# Substitutions in an antibody Fv directed at small redox-active disulfide protein 2

The site on bacterial small redox-active disulfide protein 2 posed a mixed chemical problem: a binder had to cover methionine, aromatic and aliphatic side chains while accommodating exposed backbone groups and neighbouring charges. All structures and binding effects described here were computed, and experiments might show otherwise.

Target sequence: MKLFKKKEEEKTCCNCNVDAIAEAEKLKSDKGIKILGSGCAKCQALEKAVRTAVEELALDYSIDHITDFAQIASYGVMSTPAIVVDGKVVAYGKVLSVTEVKDILKGI

Starting Fv: VH: QVQLQESGPGLVKPSETLSLTCTVSGFDHDEFVYHWVRQAPGKGLEWLGVINEFLLKRYNTPFTSRLTISVDTSKNQFSLKLSSVTAADTAVYYCAREEESPLDHWGQGTLVTVSS VL: EIVLTQSPDFQSVTPKEKVTITCRASQSLLILLHWYQQKPDQSPKLLIKHISESVSGIPSRFSGSGSGTDFTLTINSLEAEDAATYYCQQSLGLPFTFGQGTKLEIK

Predicted structure:
Amino acid sequence: MKLFKKKEEEKTCCNCNVDAIAEAEKLKSDKGIKILGSGCAKCQALEKAVRTAVEELALDYSIDHITDFAQIASYGVMSTPAIVVDGKVVAYGKVLSVTEVKDILKGI
Amino acid sequence: QVQLQESGPGLVKPSETLSLTCTVSGFDHDEFVYHWVRQAPGKGLEWLGVINEFLLKRYNTPFTSRLTISVDTSKNQFSLKLSSVTAADTAVYYCAREEESPLDHWGQGTLVTVSS
Amino acid sequence: EIVLTQSPDFQSVTPKEKVTITCRASQSLLILLHWYQQKPDQSPKLLIKHISESVSGIPSRFSGSGSGTDFTLTINSLEAEDAATYYCQQSLGLPFTFGQGTKLEIK
């Protein structure tokens, strides 16, 4: 939900999509949990739910919150918040509950 | 509350460019994810592409060379251009907006016929 | 791309009966499976999101279930206005894909 007032900047970043996304692809990690989003209220709520779920299941996952939009785009996600587990997008556009996150993590 | 309306020519000649506009209203935030979907007469639904507020775009693979999606945020409009059309591009074209799910709100659709 | 296969293609049903429609995916979708209703000459309308989440304004007789690759839309006590074509749709990956549709008619 970040960048809600950057409409004019959107028009000047056309080449960023190609070069910035390619550079972000080089930096991707295929391990752990990534929370994708700008740090808005929904993104913070998802991060809290994920951290709680990981703690309650006693899992040893690294959890990173990715706010750079080129890195977010490199996952092929068009909307946030999103959650990536071990390099795979498992949900986006929805704030998962602790229970929903636990169910997802158990099935992986 | 969110409303989408497609507009554009209903008839396009083969080899020309199909051009449609979707006008969006009733939204309460500037973040957006807009989609185009089409449906050939009597057939199923085919996703064409997507654009978001960062102007990031993705197109369905068969259309990557012919399809352009753009947005004009000052007019709350987004558009589709499909070049080099053939009769196979005859379809009802829908625009859609993401909310809590990817294709939450749909326009009414507009039939585009490709014919000489 | 992810293929969604619906069953049946067509069903003629009596009002008040229970109807089930299935959707099978070529790979696990987690929660990223949605259902739409399309009446003749109308646009699709979202019925169920994320497998089983209710959508505001949709009658409670519509419910969804499933996991992994197998999903079901259920209409409890069919009404005459439920005659339509139903589609499942996945949002796990681009391109988004739809099932081929299930047409319901009222006897």

Residues were numbered sequentially along each chain. In the starting model, heavy-chain Val33, Val50 and Asn52 surrounded target Met78, with Asn52 hydrogen-bonded to its backbone. Light-chain Leu30, Leu32 and Ser91 lay along the target strand from Val90 to Tyr92, and light-chain Glu53 formed a salt bridge with target Lys94.

## Heavy-chain V33Q, K57I and R58L

The heavy-chain V33Q/K57I/R58L form was predicted to grip the target far less tightly than the starting design, which remained the incumbent. Val33 had rested against target Met78 and Ser79, while Lys57 and Arg58 had only grazed the site. Polar glutamine may have suited the methionine poorly, but the mutant could not be placed reliably and no substitution was isolated.

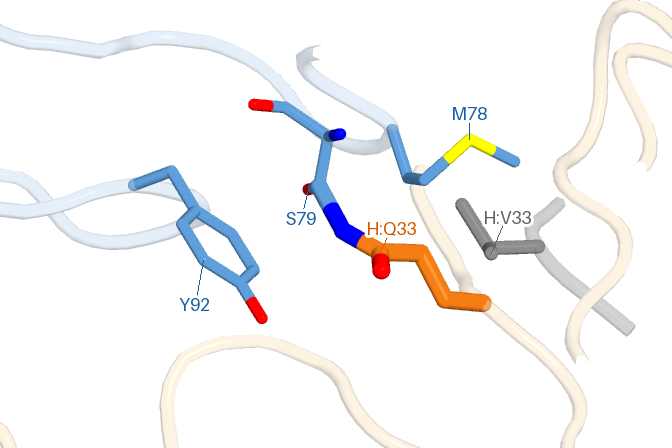
Heavy-chain V33Q is shown with target Met78, Ser79 and Tyr92 (old side chain gray, new orange, target blue). Only one of the repeated predictions is pictured each time, with dashes for its possible hydrogen bonds; the text counts only contacts that most of the models share.

## Heavy-chain E98D and light-chain S91R

The mutant combining heavy-chain E98D and light-chain S91R looked, in prediction, like a large step backward. Glu98 had hydrogen-bonded to target Ser79, and the Ser91 backbone to target Tyr92. Aspartate has less reach and arginine needs much more room, although without a dependable model of the complex either explanation remained conjecture.

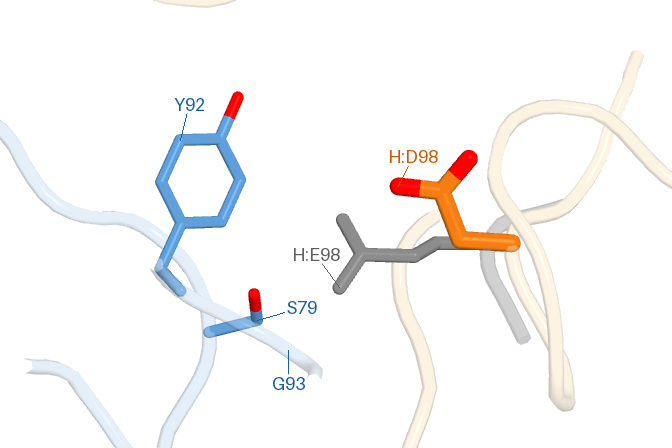
Heavy-chain E98D is overlaid on the earlier pose, with target Ser79, Tyr92 and Gly93.

## Light-chain L94F

When light-chain L94F was assessed, the mutant outperformed the incumbent in predicted binding and replaced it. Leucine at this CDR-L3 position had only brushed target Gly76 and Met78, whereas phenylalanine packed against Met78. The larger ring probably closed a gap, and aromatic faces pair well with methionine sulfur.

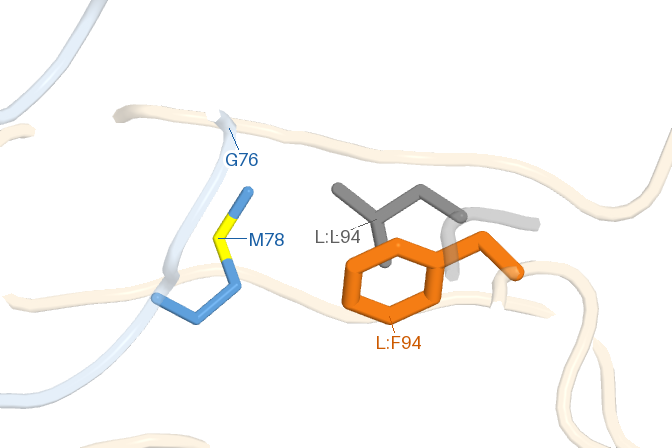
Light-chain L94F is shown with target Gly76 and Met78.

## Heavy-chain E53W, K57W and R58Y

The binder bearing heavy-chain E53W, K57W and R58Y was predicted to perform like the incumbent and was not retained. In a shifted pose, Trp53 reached target Phe69 and Trp57 met target Cys13 and Cys14, but Tyr58 largely surrendered the contact of Arg58 with target Met78. These CDR-H2 gains and losses may have cancelled.

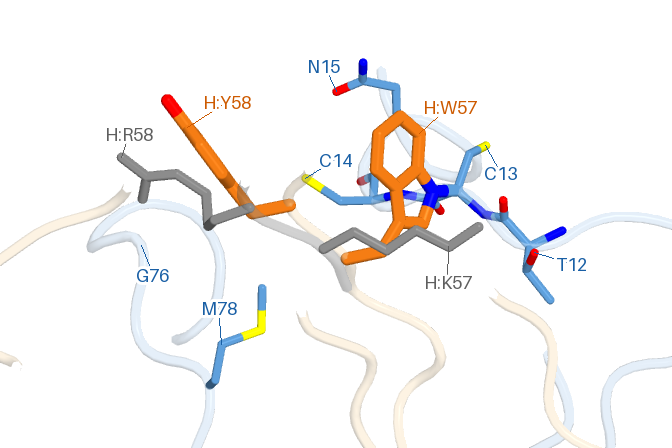
Heavy-chain K57W and R58Y are shown with target residues including Cys13, Cys14 and Met78.

## Light-chain L33F

With light-chain L33F, the complex was expected to form more readily, and this mutant became the incumbent. Neither side chain made steady contact with the target. The pose shifted, perhaps because the larger residue repositioned CDR-L1, but direct contacts did not explain the gain.

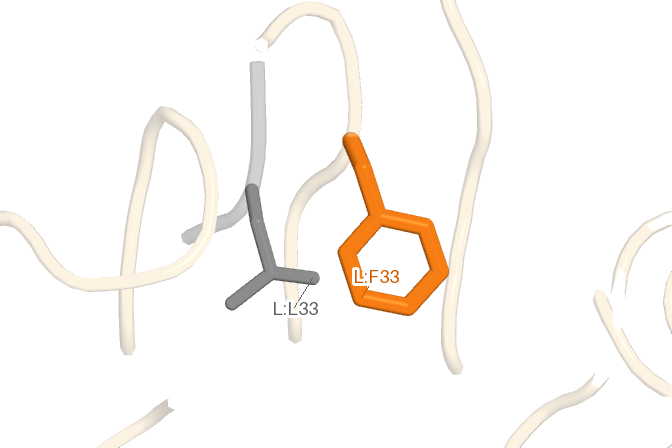
Light-chain L33F is shown with no target residue close enough to draw.

## Light-chain L32N

The computed outcome of light-chain L32N was a less stable complex. Leu32 had covered target Val90 and Tyr92, whereas asparagine hydrogen-bonded to the Val90 backbone. As the pose moved, light-chain Ile31 reached target Ala91, but light-chain Ser91 lost its bond to target Tyr92. The new interactions apparently did not repay the loss of that bond and the leucine's nonpolar packing.

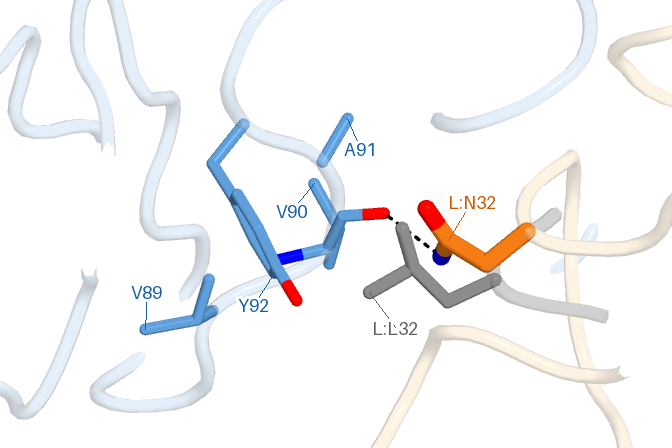
Light-chain L32N is shown with target Val89 through Tyr92.

## Heavy-chain F54E and L56H

The heavy-chain F54E/L56H form was predicted to hold the target less tightly than the incumbent. Both original residues had packed against target Phe69. Afterwards Glu54 scarcely reached it, His56 kept only target Met78, and heavy-chain Asn52 lost its packing on that methionine. Making both positions more polar probably mismatched this hydrophobic patch.

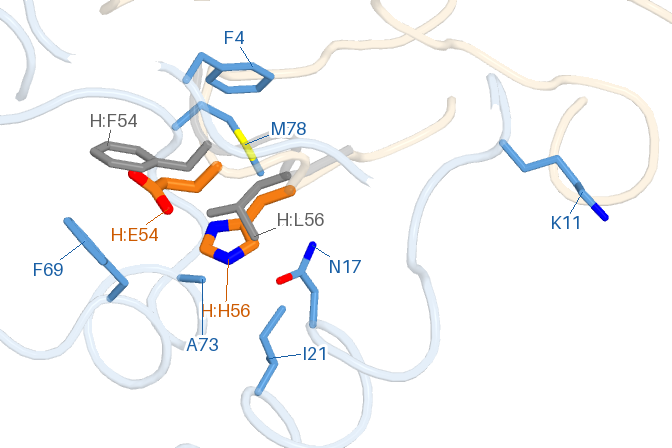
Heavy-chain F54E and L56H are shown with target residues including Phe69, Ala73 and Met78.

## Heavy-chain K57N with light-chain L32V and F94N

The mutant with heavy-chain K57N and light-chain L32V and F94N looked like a major setback in modelled binding. Asn57 lost only glancing contacts, but Val32 kept target Tyr92 without Val90, and Asn94 abandoned target Met78. Heavy-chain Glu98 also lost its bond to target Ser79. Thinner hydrophobic coverage of both patches was a plausible cause.

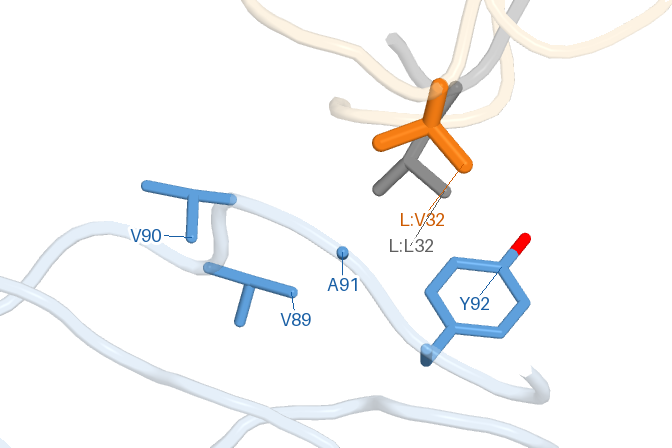
Light-chain L32V is shown with target Val89 through Tyr92.

## Heavy-chain H29P

On computational assessment, heavy-chain H29P performed like the incumbent and was set aside. Neither histidine nor proline at this CDR-H1 position engaged the target steadily, consistent with a tolerant site.

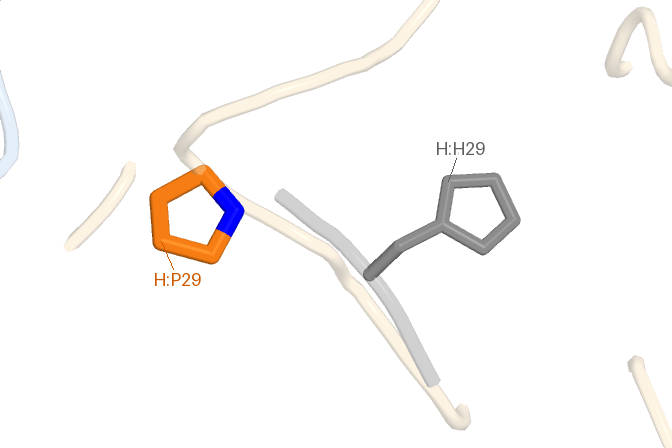
Heavy-chain H29P is shown with the old binder overlaid on the new pose and no target residue close enough to draw.

## Heavy-chain P102S and D104A

The binder bearing heavy-chain P102S and D104A was predicted to outperform the incumbent and was carried forward. Pro102 had grazed target Tyr92, while Asp104 and both new residues made no steady contact. In the shifted pose, heavy-chain Ser101 settled against target Tyr92, although heavy-chain Glu98 lost its bond to target Ser79. Removing a rigid ring and a charge together may have let CDR-H3 fit better.

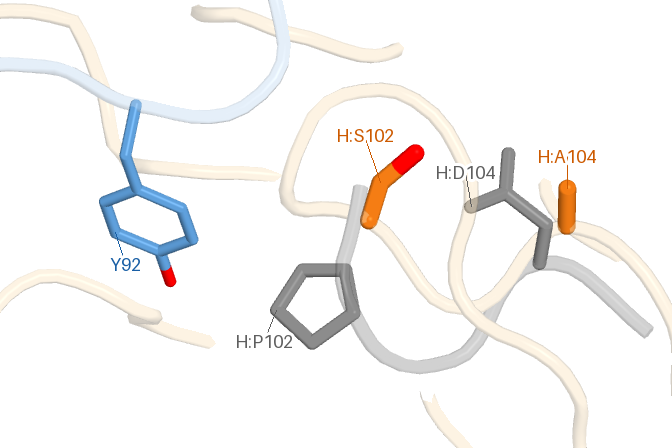
Heavy-chain P102S and D104A are shown with target Tyr92.

## Heavy-chain H29P with the altered CDR-H3

When heavy-chain H29P was introduced into the new incumbent, the complex was expected to form just as readily. Position 29 again lacked a steady target contact with either side chain, and the incumbent stood.

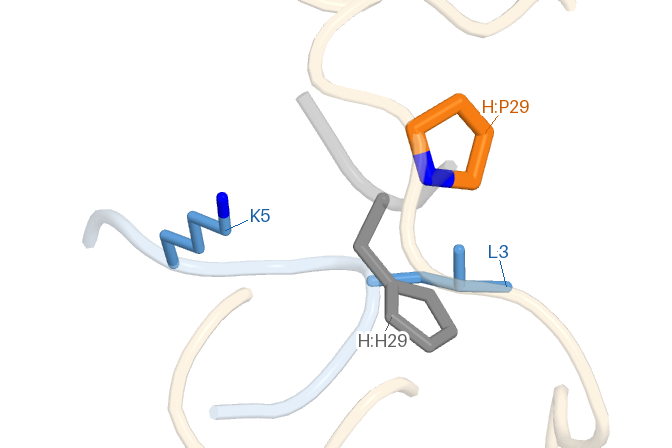
Heavy-chain H29P is shown with target Leu3 and Lys5.

## Heavy-chain H29P and K57T with light-chain L29V

The predicted outcome of heavy-chain H29P and K57T with light-chain L29V was a more stable complex, and all three were kept. Neither position 29 contacted the target steadily, and Thr57, like lysine, only skimmed target Met78. Light-chain Leu92 gained packing on target Val90, while light-chain Phe94 lost its packing on the methionine. The benefit seemed to arise from a changed pose and could not be assigned to one substitution.

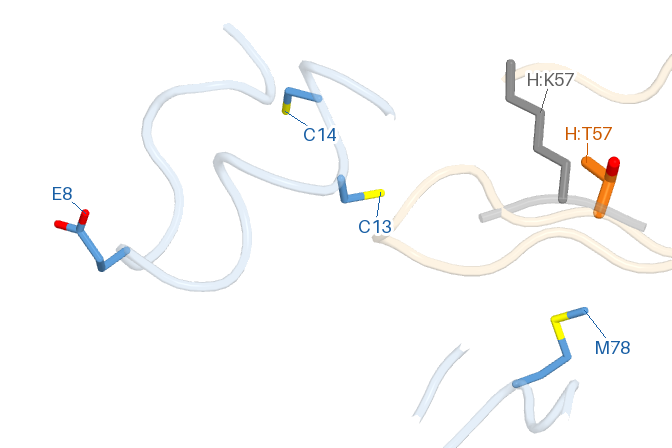
Heavy-chain K57T is shown with target Glu8, Cys13, Cys14 and Met78.

## Heavy-chain L56F

The heavy-chain L56F form was modelled as gripping the target about as tightly as the incumbent and was not adopted. Leucine had packed against target Met78, and phenylalanine added target Phe69 and Ala73 in a shifted pose. Either hydrophobic residue apparently sufficed, and the wider contact brought no clear advantage.

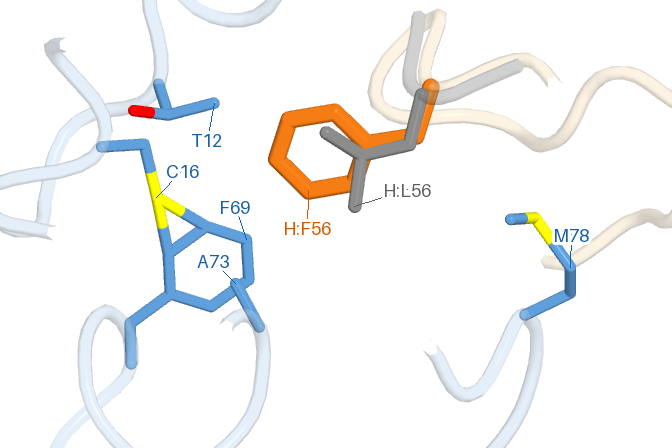
Heavy-chain L56F is shown with target residues including Phe69, Ala73 and Met78.

## Heavy-chain R58E

The heavy-chain R58E mutant looked neutral in predicted binding, leaving the incumbent in place. Arginine and glutamate both lay against target Met78. Tolerance of the charge reversal suggested that this contact used the side chain's methylene groups.

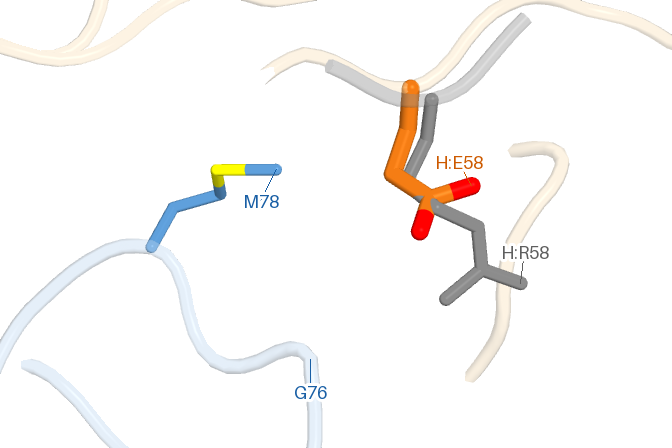
Heavy-chain R58E is shown with target Gly76 and Met78.

## Heavy-chain N52L, E53F and T57L

Assessed together, heavy-chain N52L, E53F and T57L fell far below the incumbent in predicted binding. Leu52 still touched target Met78 but could not reproduce asparagine's hydrogen bond to its backbone. Phe53 reached target Phe69 and Leu57 grazed target Phe4, while heavy-chain Leu56 and Arg58 slipped off the methionine. The lost bond may have held CDR-H2 in register, though it was not tested separately.

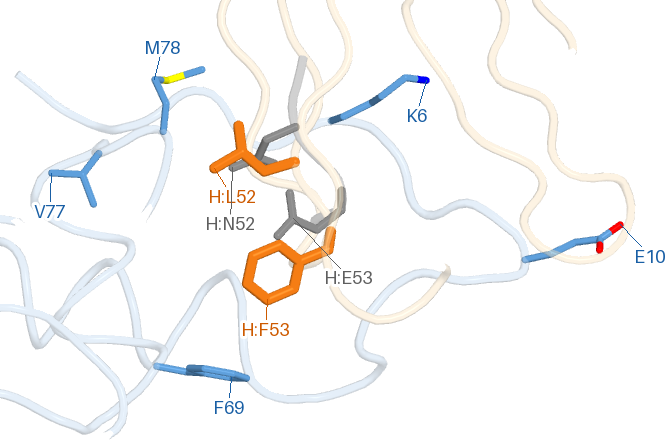
Heavy-chain N52L and E53F are shown with target residues including Phe69, Val77 and Met78.

## Heavy-chain F54S

The binder bearing heavy-chain F54S matched the incumbent in computed binding and was not kept. Phenylalanine had packed against target Phe69, which serine hardly reached. The ring thus seemed dispensable here, suggesting that the earlier F54E/L56H penalty came from the added charge, the histidine or their combination.

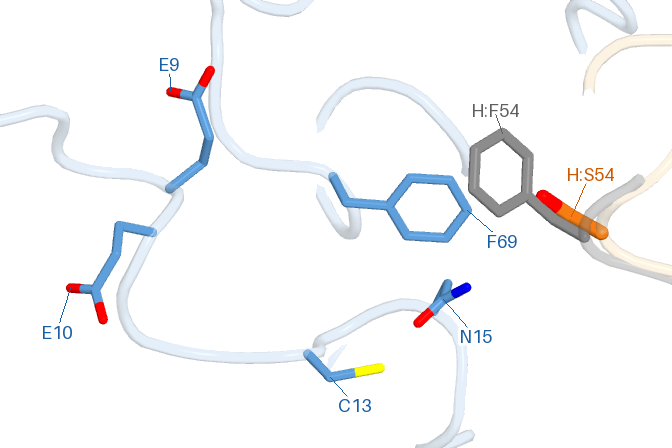
Heavy-chain F54S is shown with target residues including Glu9, Glu10 and Phe69.

## Heavy-chain V33Y

With heavy-chain V33Y, the complex was expected to form far less readily. Valine had packed against target Met78, and tyrosine touched both Met78 and Ser79. The pose shifted, bringing heavy-chain Val24 and Tyr34 against the target's N-terminal segment. Despite the added contacts, the ring was probably too bulky for the space beside the methionine.

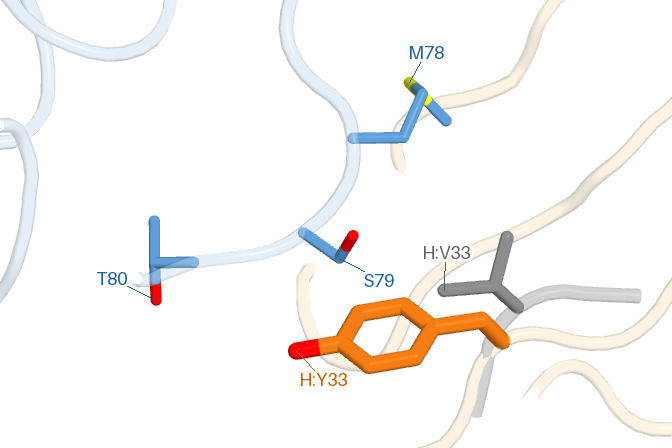
Heavy-chain V33Y is shown with target Met78, Ser79 and Thr80.

## The accumulated substitutions

The best design carried heavy-chain H29P, K57T, P102S and D104A with light-chain L29V, L33F and L94F. Its interface was modelled with confidence, and its predicted binding was far better than that of the starting Fv.

Final sequence: VH: QVQLQESGPGLVKPSETLSLTCTVSGFDPDEFVYHWVRQAPGKGLEWLGVINEFLLTRYNTPFTSRLTISVDTSKNQFSLKLSSVTAADTAVYYCAREEESSLAHWGQGTLVTVSS VL: EIVLTQSPDFQSVTPKEKVTITCRASQSVLILFHWYQQKPDQSPKLLIKHISESVSGIPSRFSGSGSGTDFTLTINSLEAEDAATYYCQQSLGFPFTFGQGTKLEIK

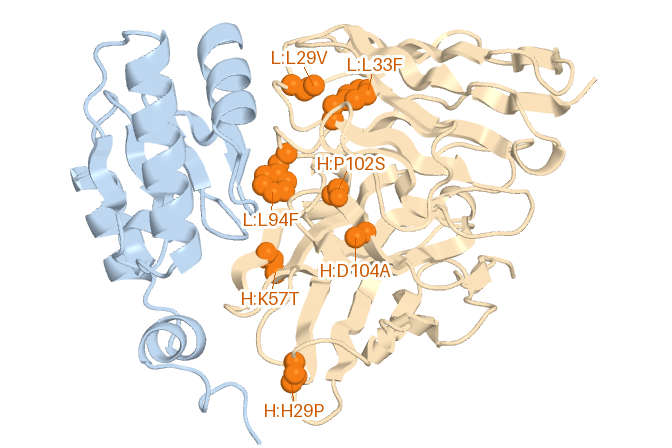
The whole final complex is shown with the target pale blue, the binder pale orange and the substituted side chains as orange spheres.

The predictions favored a close, largely nonpolar enclosure of target Met78. On the heavy chain, this comprised compact Val33 and Val50, a backbone hydrogen bond from Asn52, leucine or phenylalanine at position 56, and a long side chain of either charge at 58. Light-chain Phe94 helped when introduced, although its packing did not persist.

Along target Val90 to Tyr92, the favored design used nonpolar light-chain Leu30, Leu32 and Leu92, the light-chain Ser91 backbone and heavy-chain Ser101. Light-chain His50 and Glu53, never varied, supplied polar partners for target Lys94.

Several predicted gains came from positions with little or no target contact, whereas extra aromatic contact with target Phe69 brought no evident benefit. The predictions argued against a bulky ring at heavy-chain 33 and polar asparagine at light-chain 32. Less certainly, because the substitutions came in groups, they also discouraged replacing heavy-chain Asn52, enlarging light-chain Ser91 or making the nonpolar residues around target Met78 polar.